# Interface changes in a minibinder against an EF-hand domain-containing protein

Target, an EF-hand domain-containing protein: MIKGRLKNGFDIILQDEAVDDFEVFEALCDLEGDDADMKQILFIYRRLLGKEQYEALKAYLTEKDGRISLTEMMEILEEILGMSNETKNS

Starting minibinder: MTEAERIRIRTAQFLGFIDSLRRRIRRIRRGLREGESFHKLRIKIHQGRIAALLTKLIYSELAEKYQRMLDRVLEGLDAVEREVDEAEA

Predicted complex (target, then binder):
């Protein structure tokens, strides 16, 4: 279990099982395509966070900024993955 | 399967993802030269970062030297982002 706080103040919890997931591996493989679409990013997001945390994050961003930027969502996923990597490397 | 065989297979998979990410960087540079929109190029850069960081997480058991190859890919994505930023300015 990995707990962290995003730069925007939102708290997250990642289960270790989320990164040992064949469906996440399949999504990674699909990102190799020439026209990797946002469906794979959204799937990875929902699979890593789970439905409740993913919806809560969207609500937090909507309340804070009045809208949810696509670029911002991608940057946050990068932050989540970077946080998980730092924990695994220690 | 032996532990050595398992590690060999996982290493080959990891190197395959590295090659795929290198191809992505080349495609982004080509798109920049060909006038693809800066917004679309940035989306592709972010997709690449997500793929790279996820690969690093999935293959975290590999030796540090293999993980350094992935760090260089992330540096390459940062470099192409600077190229996109400079072109837009």
């Amino acid at each position: 279990m990995i707990k962290g706080r995003l730069k925007n103040g939102f708290d997250i919890i990642l289960q270790d099982e989320a990164v040992d997931d064949f469906e996440v591996f399949e999504a990674l493989c699909d990102l190799e395509g020439d026209d990797a679409d946002m469906k794979q990013i959204l799937f990875i997001y929902r699979r890593l966070l789970g439905k409740e945390q993913y919806e809560a994050l969207k609500a937090y961003l909507t309340e804070k900024d009045g809208r949810i930027s696509l670029t911002e969502m991608m940057e946050i996923l990068e932050e989540i993955l970077g946080m998980s990597n730092e924990t695994k490397n220690s | 399967m032996t532990e050595a065989e398992r590690i060999r297979i996982r290493t080959a998979q990891f190197l395959g993802f590295i090659d795929s990410l290198r191809r992505r960087i080349r495609r982004i540079r080509r798109g920049l030269r060909e006038g693809e929109s800066f917004h679309k190029l940035r989306i592709k850069i972010h997709q690449g970062r997500i793929a790279a960081l996820l690969t690093k997480l999935i293959y975290s058991e590999l030796a540090e030297k293999y993980q350094r190859m992935l760090d260089r890919v992330l540096e390459g994505l940062d470099a192409v982002e600077r190229e996109v930023d400079e072109a837009e300015a």

All structures and binding outcomes described here were computed, and none was measured experimentally.

## Binder helices 1 and 2

The first mutant was R27M/Q47I/I50K/A51K. In the starting design, which served as the reference, R27 formed a salt bridge with target D34, Q47 touched target A36, I41 and M74, I50 lay against target I41, M74, L77 and E78, and A51 grazed target L28 and L31. Predicted affinity decreased sharply, and no reliable binding arrangement emerged. Placing lysine in the largely nonpolar site of I50 may have been costly, although its effect was not isolated.

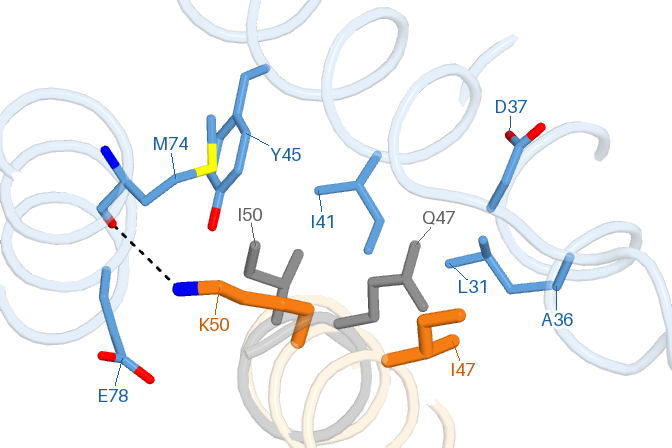
I50K and Q47I near target I41, M74 and E78, with old side chains in gray, new ones in orange and target residues in blue. Throughout, dashed lines are the polar contacts of just the one model drawn; the text follows the consensus of the predictions, so the two can differ.

In R24N/A51F/L53H/K56H, A51 changed along with R24, which hydrogen-bonded to the backbone of target L31, and K56, which touched target N85. L53 had rested on target E78 and L81, with a backbone hydrogen bond to target N85. The result was a large decrease in predicted affinity. The complex could not be modelled with confidence; phenylalanine may have crowded position 51, or histidine been too polar at 53.

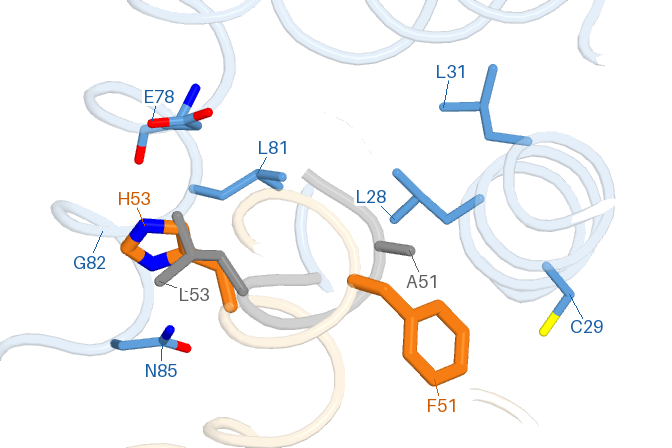
L53H and A51F with target L28, L31, L81 and N85.

F17L/R27K/R49K/I50T altered R27 and I50 again, plus F17, which covered target F25, L28, C29 and E32, and R49, which leaned on target E78. Modelled affinity fell steeply. The binder shifted, its R6 and R10 pairing with target D20 while its I43 left target L70 and M74. T50 retained only target I41, suggesting that threonine was too small and polar for this site.

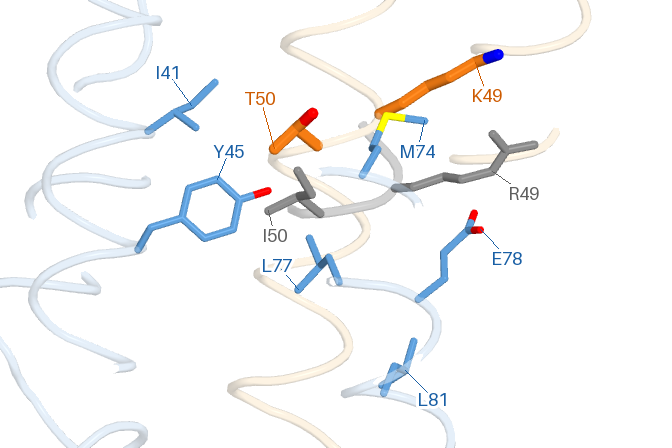
I50T and R49K beside target I41, M74, L77 and E78.

F17I/R24E/I43V/L54F replaced F17 and R24 together with I43, which contacted target L70 and M74, and L54, which sat among target V24, L28, I44 and L81. Computed affinity decreased greatly, leaving no dependable pose. Phenylalanine may have overfilled the leucine's pocket, and glutamate may have been repelled by the target's acidic loop.

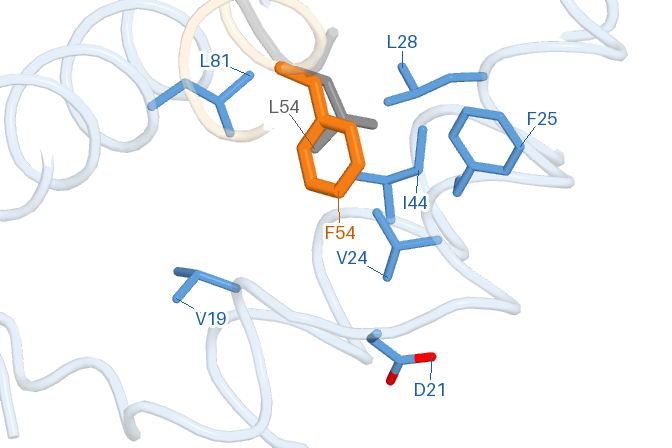
L54F among target V24, L28, I44 and L81.

The mutant F17M/R49K/A51G/L57I combined changes at F17, R49 and A51 with one at L57, which met target V19, S84, N85 and K88 and made a backbone hydrogen bond to that asparagine. Predicted affinity decreased. M17 lacked the ring's contacts with target F25 and C29, while I57 gained target L81 but lost S84 and K88. Reduced packing and a helix-weakening glycine could both have contributed.

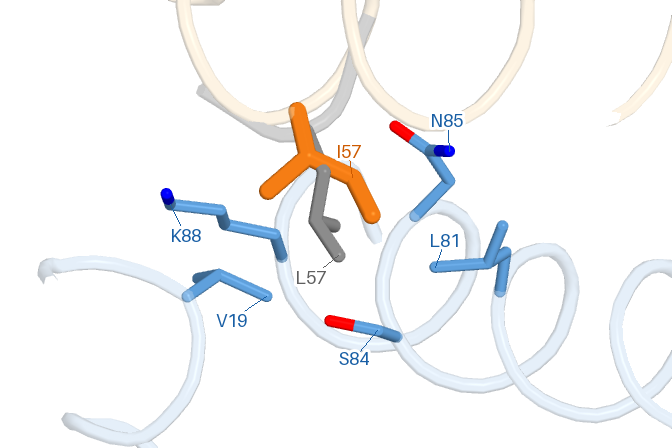
L57I with target V19, L81, S84, N85 and K88.

R49H alone exchanged the arginine lying against target E78. Predicted affinity was essentially unchanged, and the change was not retained. Histidine preserved that contact, so arginine appeared dispensable. Elsewhere, binder S20 gained hydrogen bonds to target E32, perhaps offsetting the lost salt bridge between binder R27 and target D34.

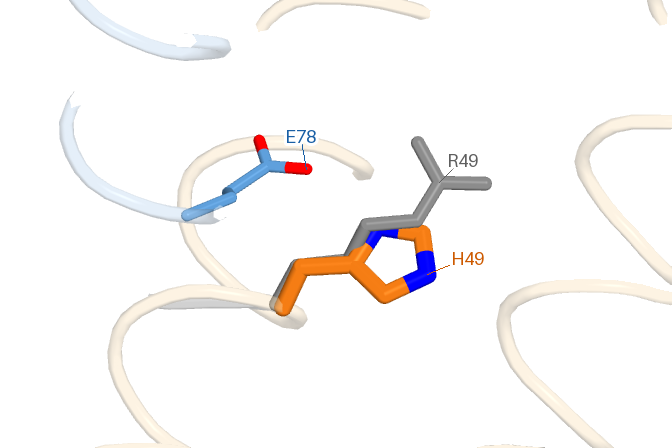
R49H next to target E78.

R27F/Q47Y/I50L/L57E changed the partner of target D34, both residues over target I41, and the leucine beside target V19. A large decrease in expected affinity followed, and the binder could not be placed reliably. Possible causes included a charge in the site of L57 and altered side-chain shapes in the middle of helix 2.

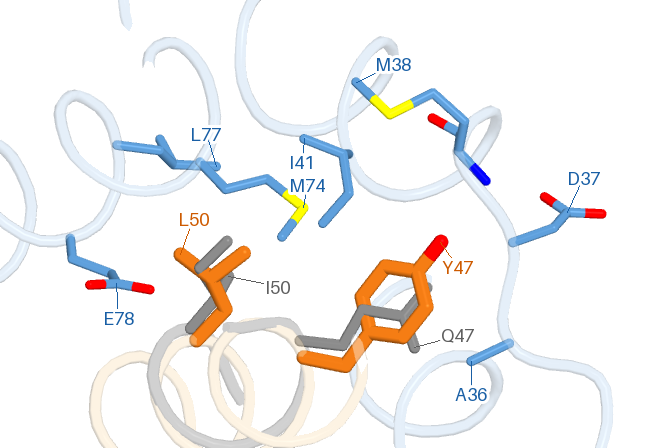
Q47Y and I50L near target A36, I41, M74 and L77.

F17Y/S20A/L53I/L57M replaced S20, which touched target E32, and the packing residues F17, L53 and L57. Affinity was predicted to decrease substantially. With no trustworthy pose, contacts could not explain why these fairly conservative changes were so poorly tolerated together.

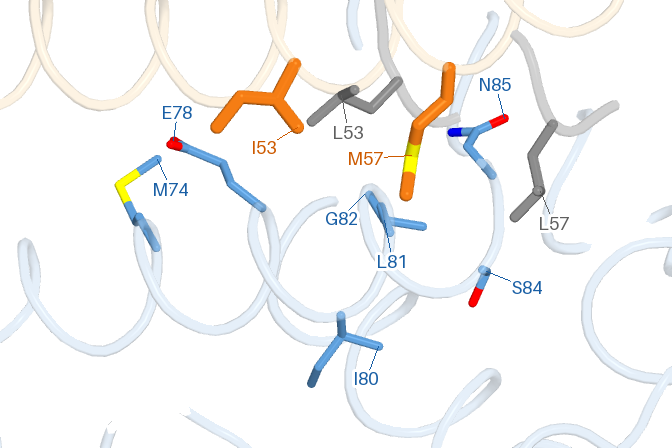
L57M and L53I, overlaid on the reference pose, near target E78, L81, S84 and N85.

In S20N/H39K/H46V/A51M, S20 and A51 changed alongside H39, which only brushed target T71, and H46, which contacted target T71, M74, E75 and E78 and hydrogen-bonded to the last. Predicted affinity dropped markedly. V46 reached only target M74, whereas M51 spread over target L28, L31 and E32. The new packing may have been insufficient to replace the histidine's reach and hydrogen bond.

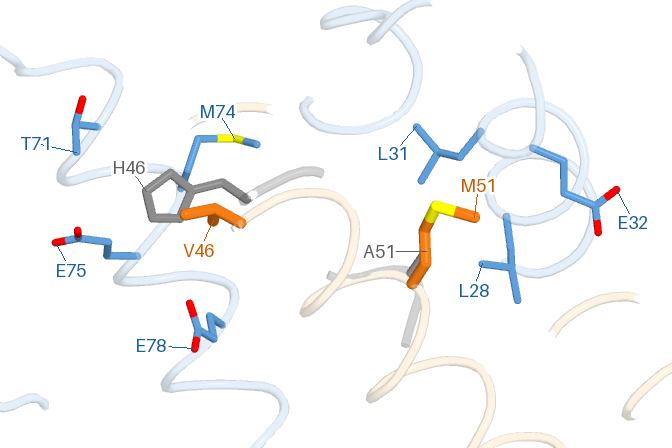
H46V and A51M with target L28, L31, M74 and E78.

## The C-terminal end of binder helix 2

L57F put an aromatic ring in place of the leucine contacting target V19, S84, N85 and K88. This single change greatly decreased modelled affinity. F57 lost both the packing and the backbone hydrogen bond with target N85, and binder F17 parted from target F25, although binder I58 gained target F25 and L28. The ring was probably too bulky to let the helix seat as before.

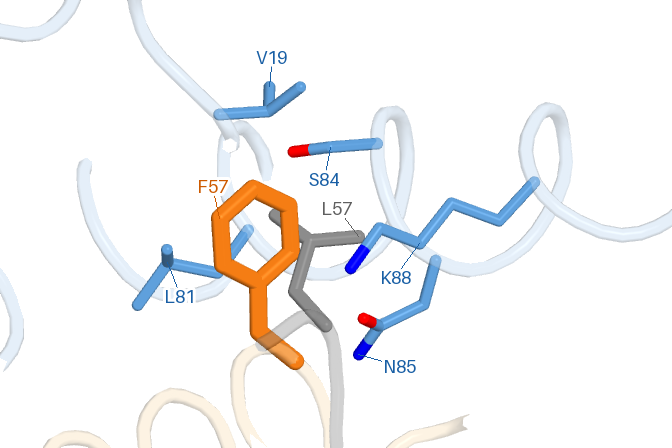
L57F among target V19, S84, N85 and K88.

K56M replaced the adjacent lysine, which rested against target N85. Predicted affinity increased, and this mutant became the reference. Methionine kept the same partner, while binder Q47 lost target A36 and binder L54 lost target L81, so the contacts did not explain the gain. Removing a positive charge in the vicinity of target K88 was one possible reason.

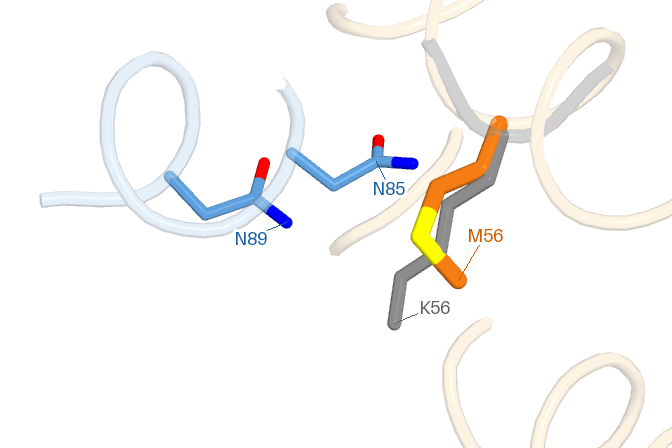
K56M beside target N85 and N89.

On the K56M background, F17H/S20L/L54V/S60I changed F17 and S20, both against target E32, L54, against target V24, L28 and I44, and the loop residue S60, which skimmed target K88. Computed affinity showed a large decrease. H17 missed target F25 and C29, and V54 lost target V24 and I44 while reaching L81. The more polar ring and shorter side chain probably covered this hydrophobic surface less well.

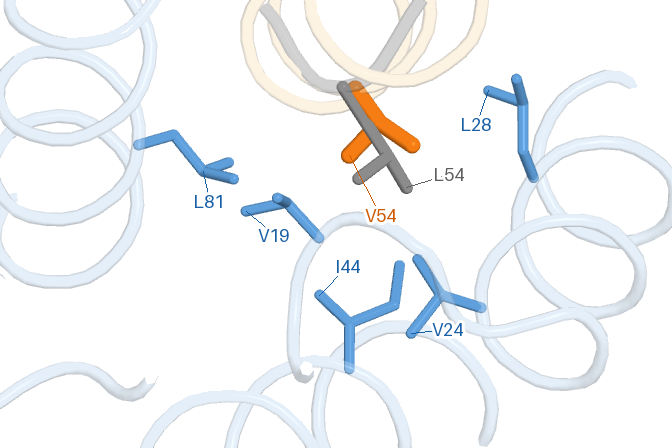
L54V with target V24, L28, I44 and L81.

## Along binder helix 2 and its flanks

R24I/H46Y/Q47A/M56T replaced the hydrogen-bond partners of target L31 and E78, the glutamine touching target M74 and the methionine on target N85. Predicted affinity fell far below that of the reference. I24 met target E32, Y46 kept only target M74, A47 touched target L31, and T56 stayed on target N85. Like valine, tyrosine at 46 lacked the hydrogen bond to target E78, a plausible part of the loss.

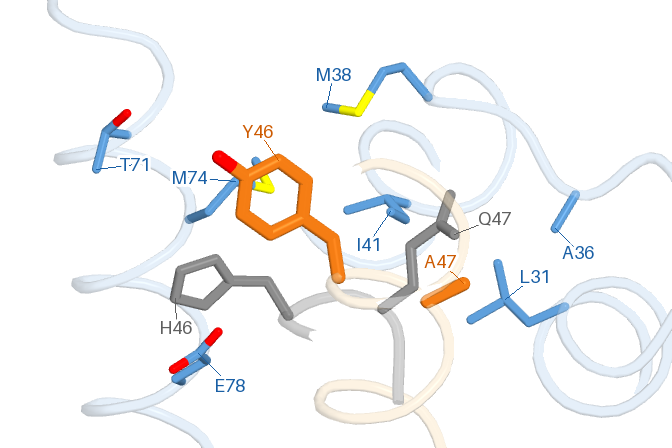
H46Y and Q47A near target L31, T71, M74 and E78.

Q47I on its own substituted the glutamine lying on target M74. The predicted decrease in affinity was large, and no well-defined complex resulted. There were thus no new contacts to explain why isoleucine was unfavorable in this background.

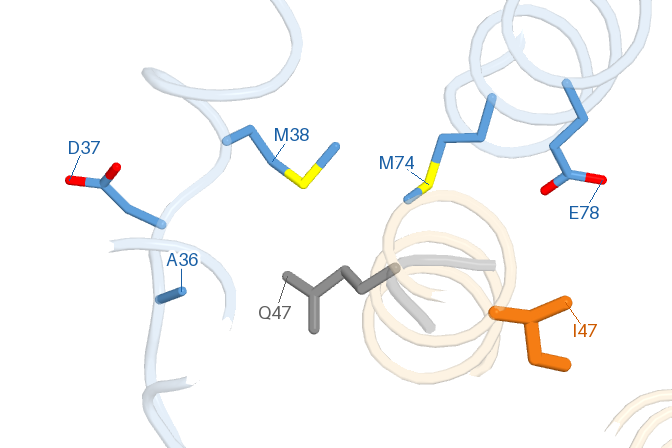
Q47I, overlaid on the reference pose, near target A36, D37, M38 and M74.

L57P changed only the leucine held by target V19, S84, N85 and K88. Modelled affinity decreased severely, and the binder's position was uncertain. Proline lacks a backbone amide hydrogen and leucine's reach, so it probably distorted the helix end as well as removing packing.

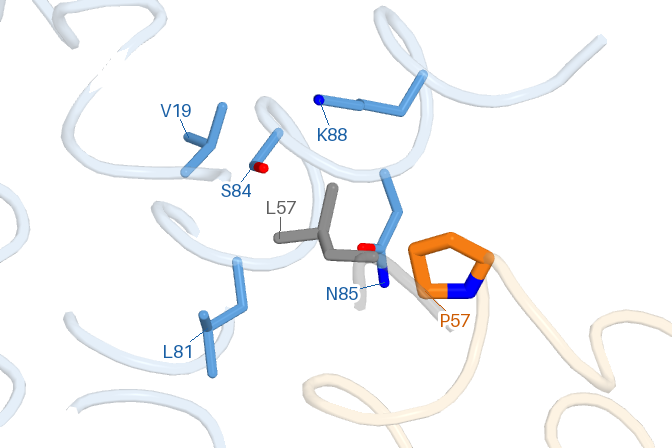
L57P with target V19, S84, N85 and K88.

I18V/I43L/Q47I/A63P changed I43, on target L70 and M74, and Q47, on target M74, together with I18 and A63, which had no persistent target contact. An increase in predicted affinity made this mutant the new reference. L43 kept target L70, I47 settled against target I41, and V18 and P63 stayed off the interface. Binder L54 regained target L81, while binder H46 lost packing with target T71 and E78. Because Q47I alone had been strongly unfavorable, its effect appeared to depend on context. Leucine at 43, one helical turn away, may have helped accommodate it, but no mutant tested that pair alone.

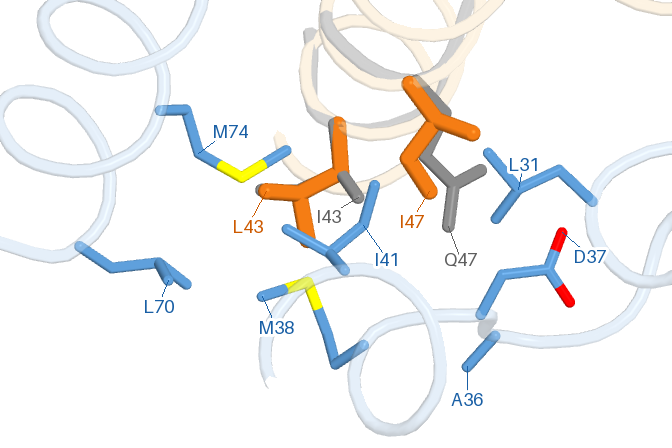
Q47I and I43L near target I41, L70 and M74.

## The periphery of the interface

A4E/G31R/E61D/M69L changed binder residues without stable target contacts, in helix 1, a loop and helix 3. Predicted affinity increased, and all four changes were kept. Only R31 approached the target, glancing off its G33. Binder K44 gained a salt bridge with target D35, and binder H46 recovered its packing on target E78, while binder S20, R24 and R27 lost their earlier interactions with target E32, L31 and D34. Replacing a helical glycine with a cation near the acidic loop may have helped, although the four effects could not be separated.

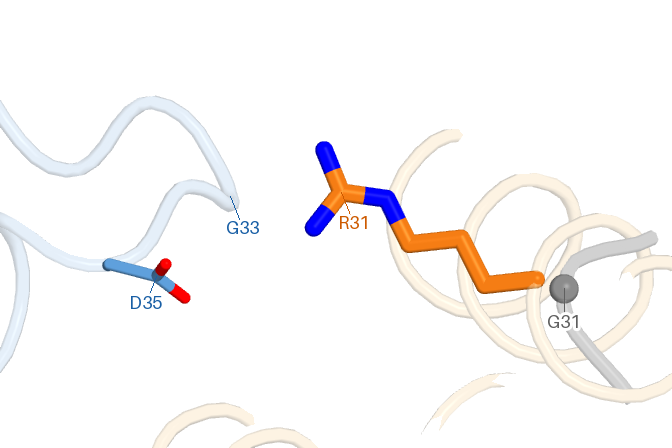
Binder G31R beside target G33 and D35.

## The interface as a whole

The best design carried A4E/I18V/G31R/I43L/Q47I/K56M/E61D/A63P/M69L. Its interface was modelled with confidence, and its predicted affinity was far above that of the starting design.

Final sequence: MTEEERIRIRTAQFLGFVDSLRRRIRRIRRRLREGESFHKLRLKIHIGRIAALLTMLIYSDLPEKYQRLLDRVLEGLDAVEREVDEAEA

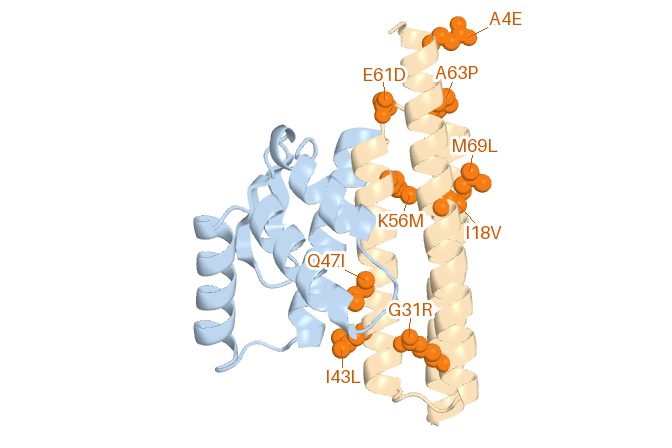
The final complex, with the target in pale blue, the binder in pale orange and side chains that differ from the start as orange spheres.

The predictions favored a hydrophobic stripe along binder helix 2: I50 on target I41, M74 and L77, L53 on target L81, L54 among target V24, L28, I44 and L81, and L57 between target V19 and N85. From helix 1, the aromatic F17 covered target F25, L28 and C29. Methionine was preferred to lysine at 56, and L43 and I47 were accepted within a combined change.

Around this core, the models favored histidine at 46, hydrogen-bonded to target E78, and basic residues facing the target's acidic loop region. In the final complex, binder R24 paired with target D37, binder K44 with target D35, and binder R27 with the backbone of target E32. Position 49 tolerated arginine or histidine.

The clearest changes to avoid, by prediction, were phenylalanine or proline at 57 and Q47I without its accompanying changes. Polar, smaller or bulkier replacements at 17, 50, 53 and 54, and loss of H46, were also disfavored, although that evidence came only from mutants with several changes.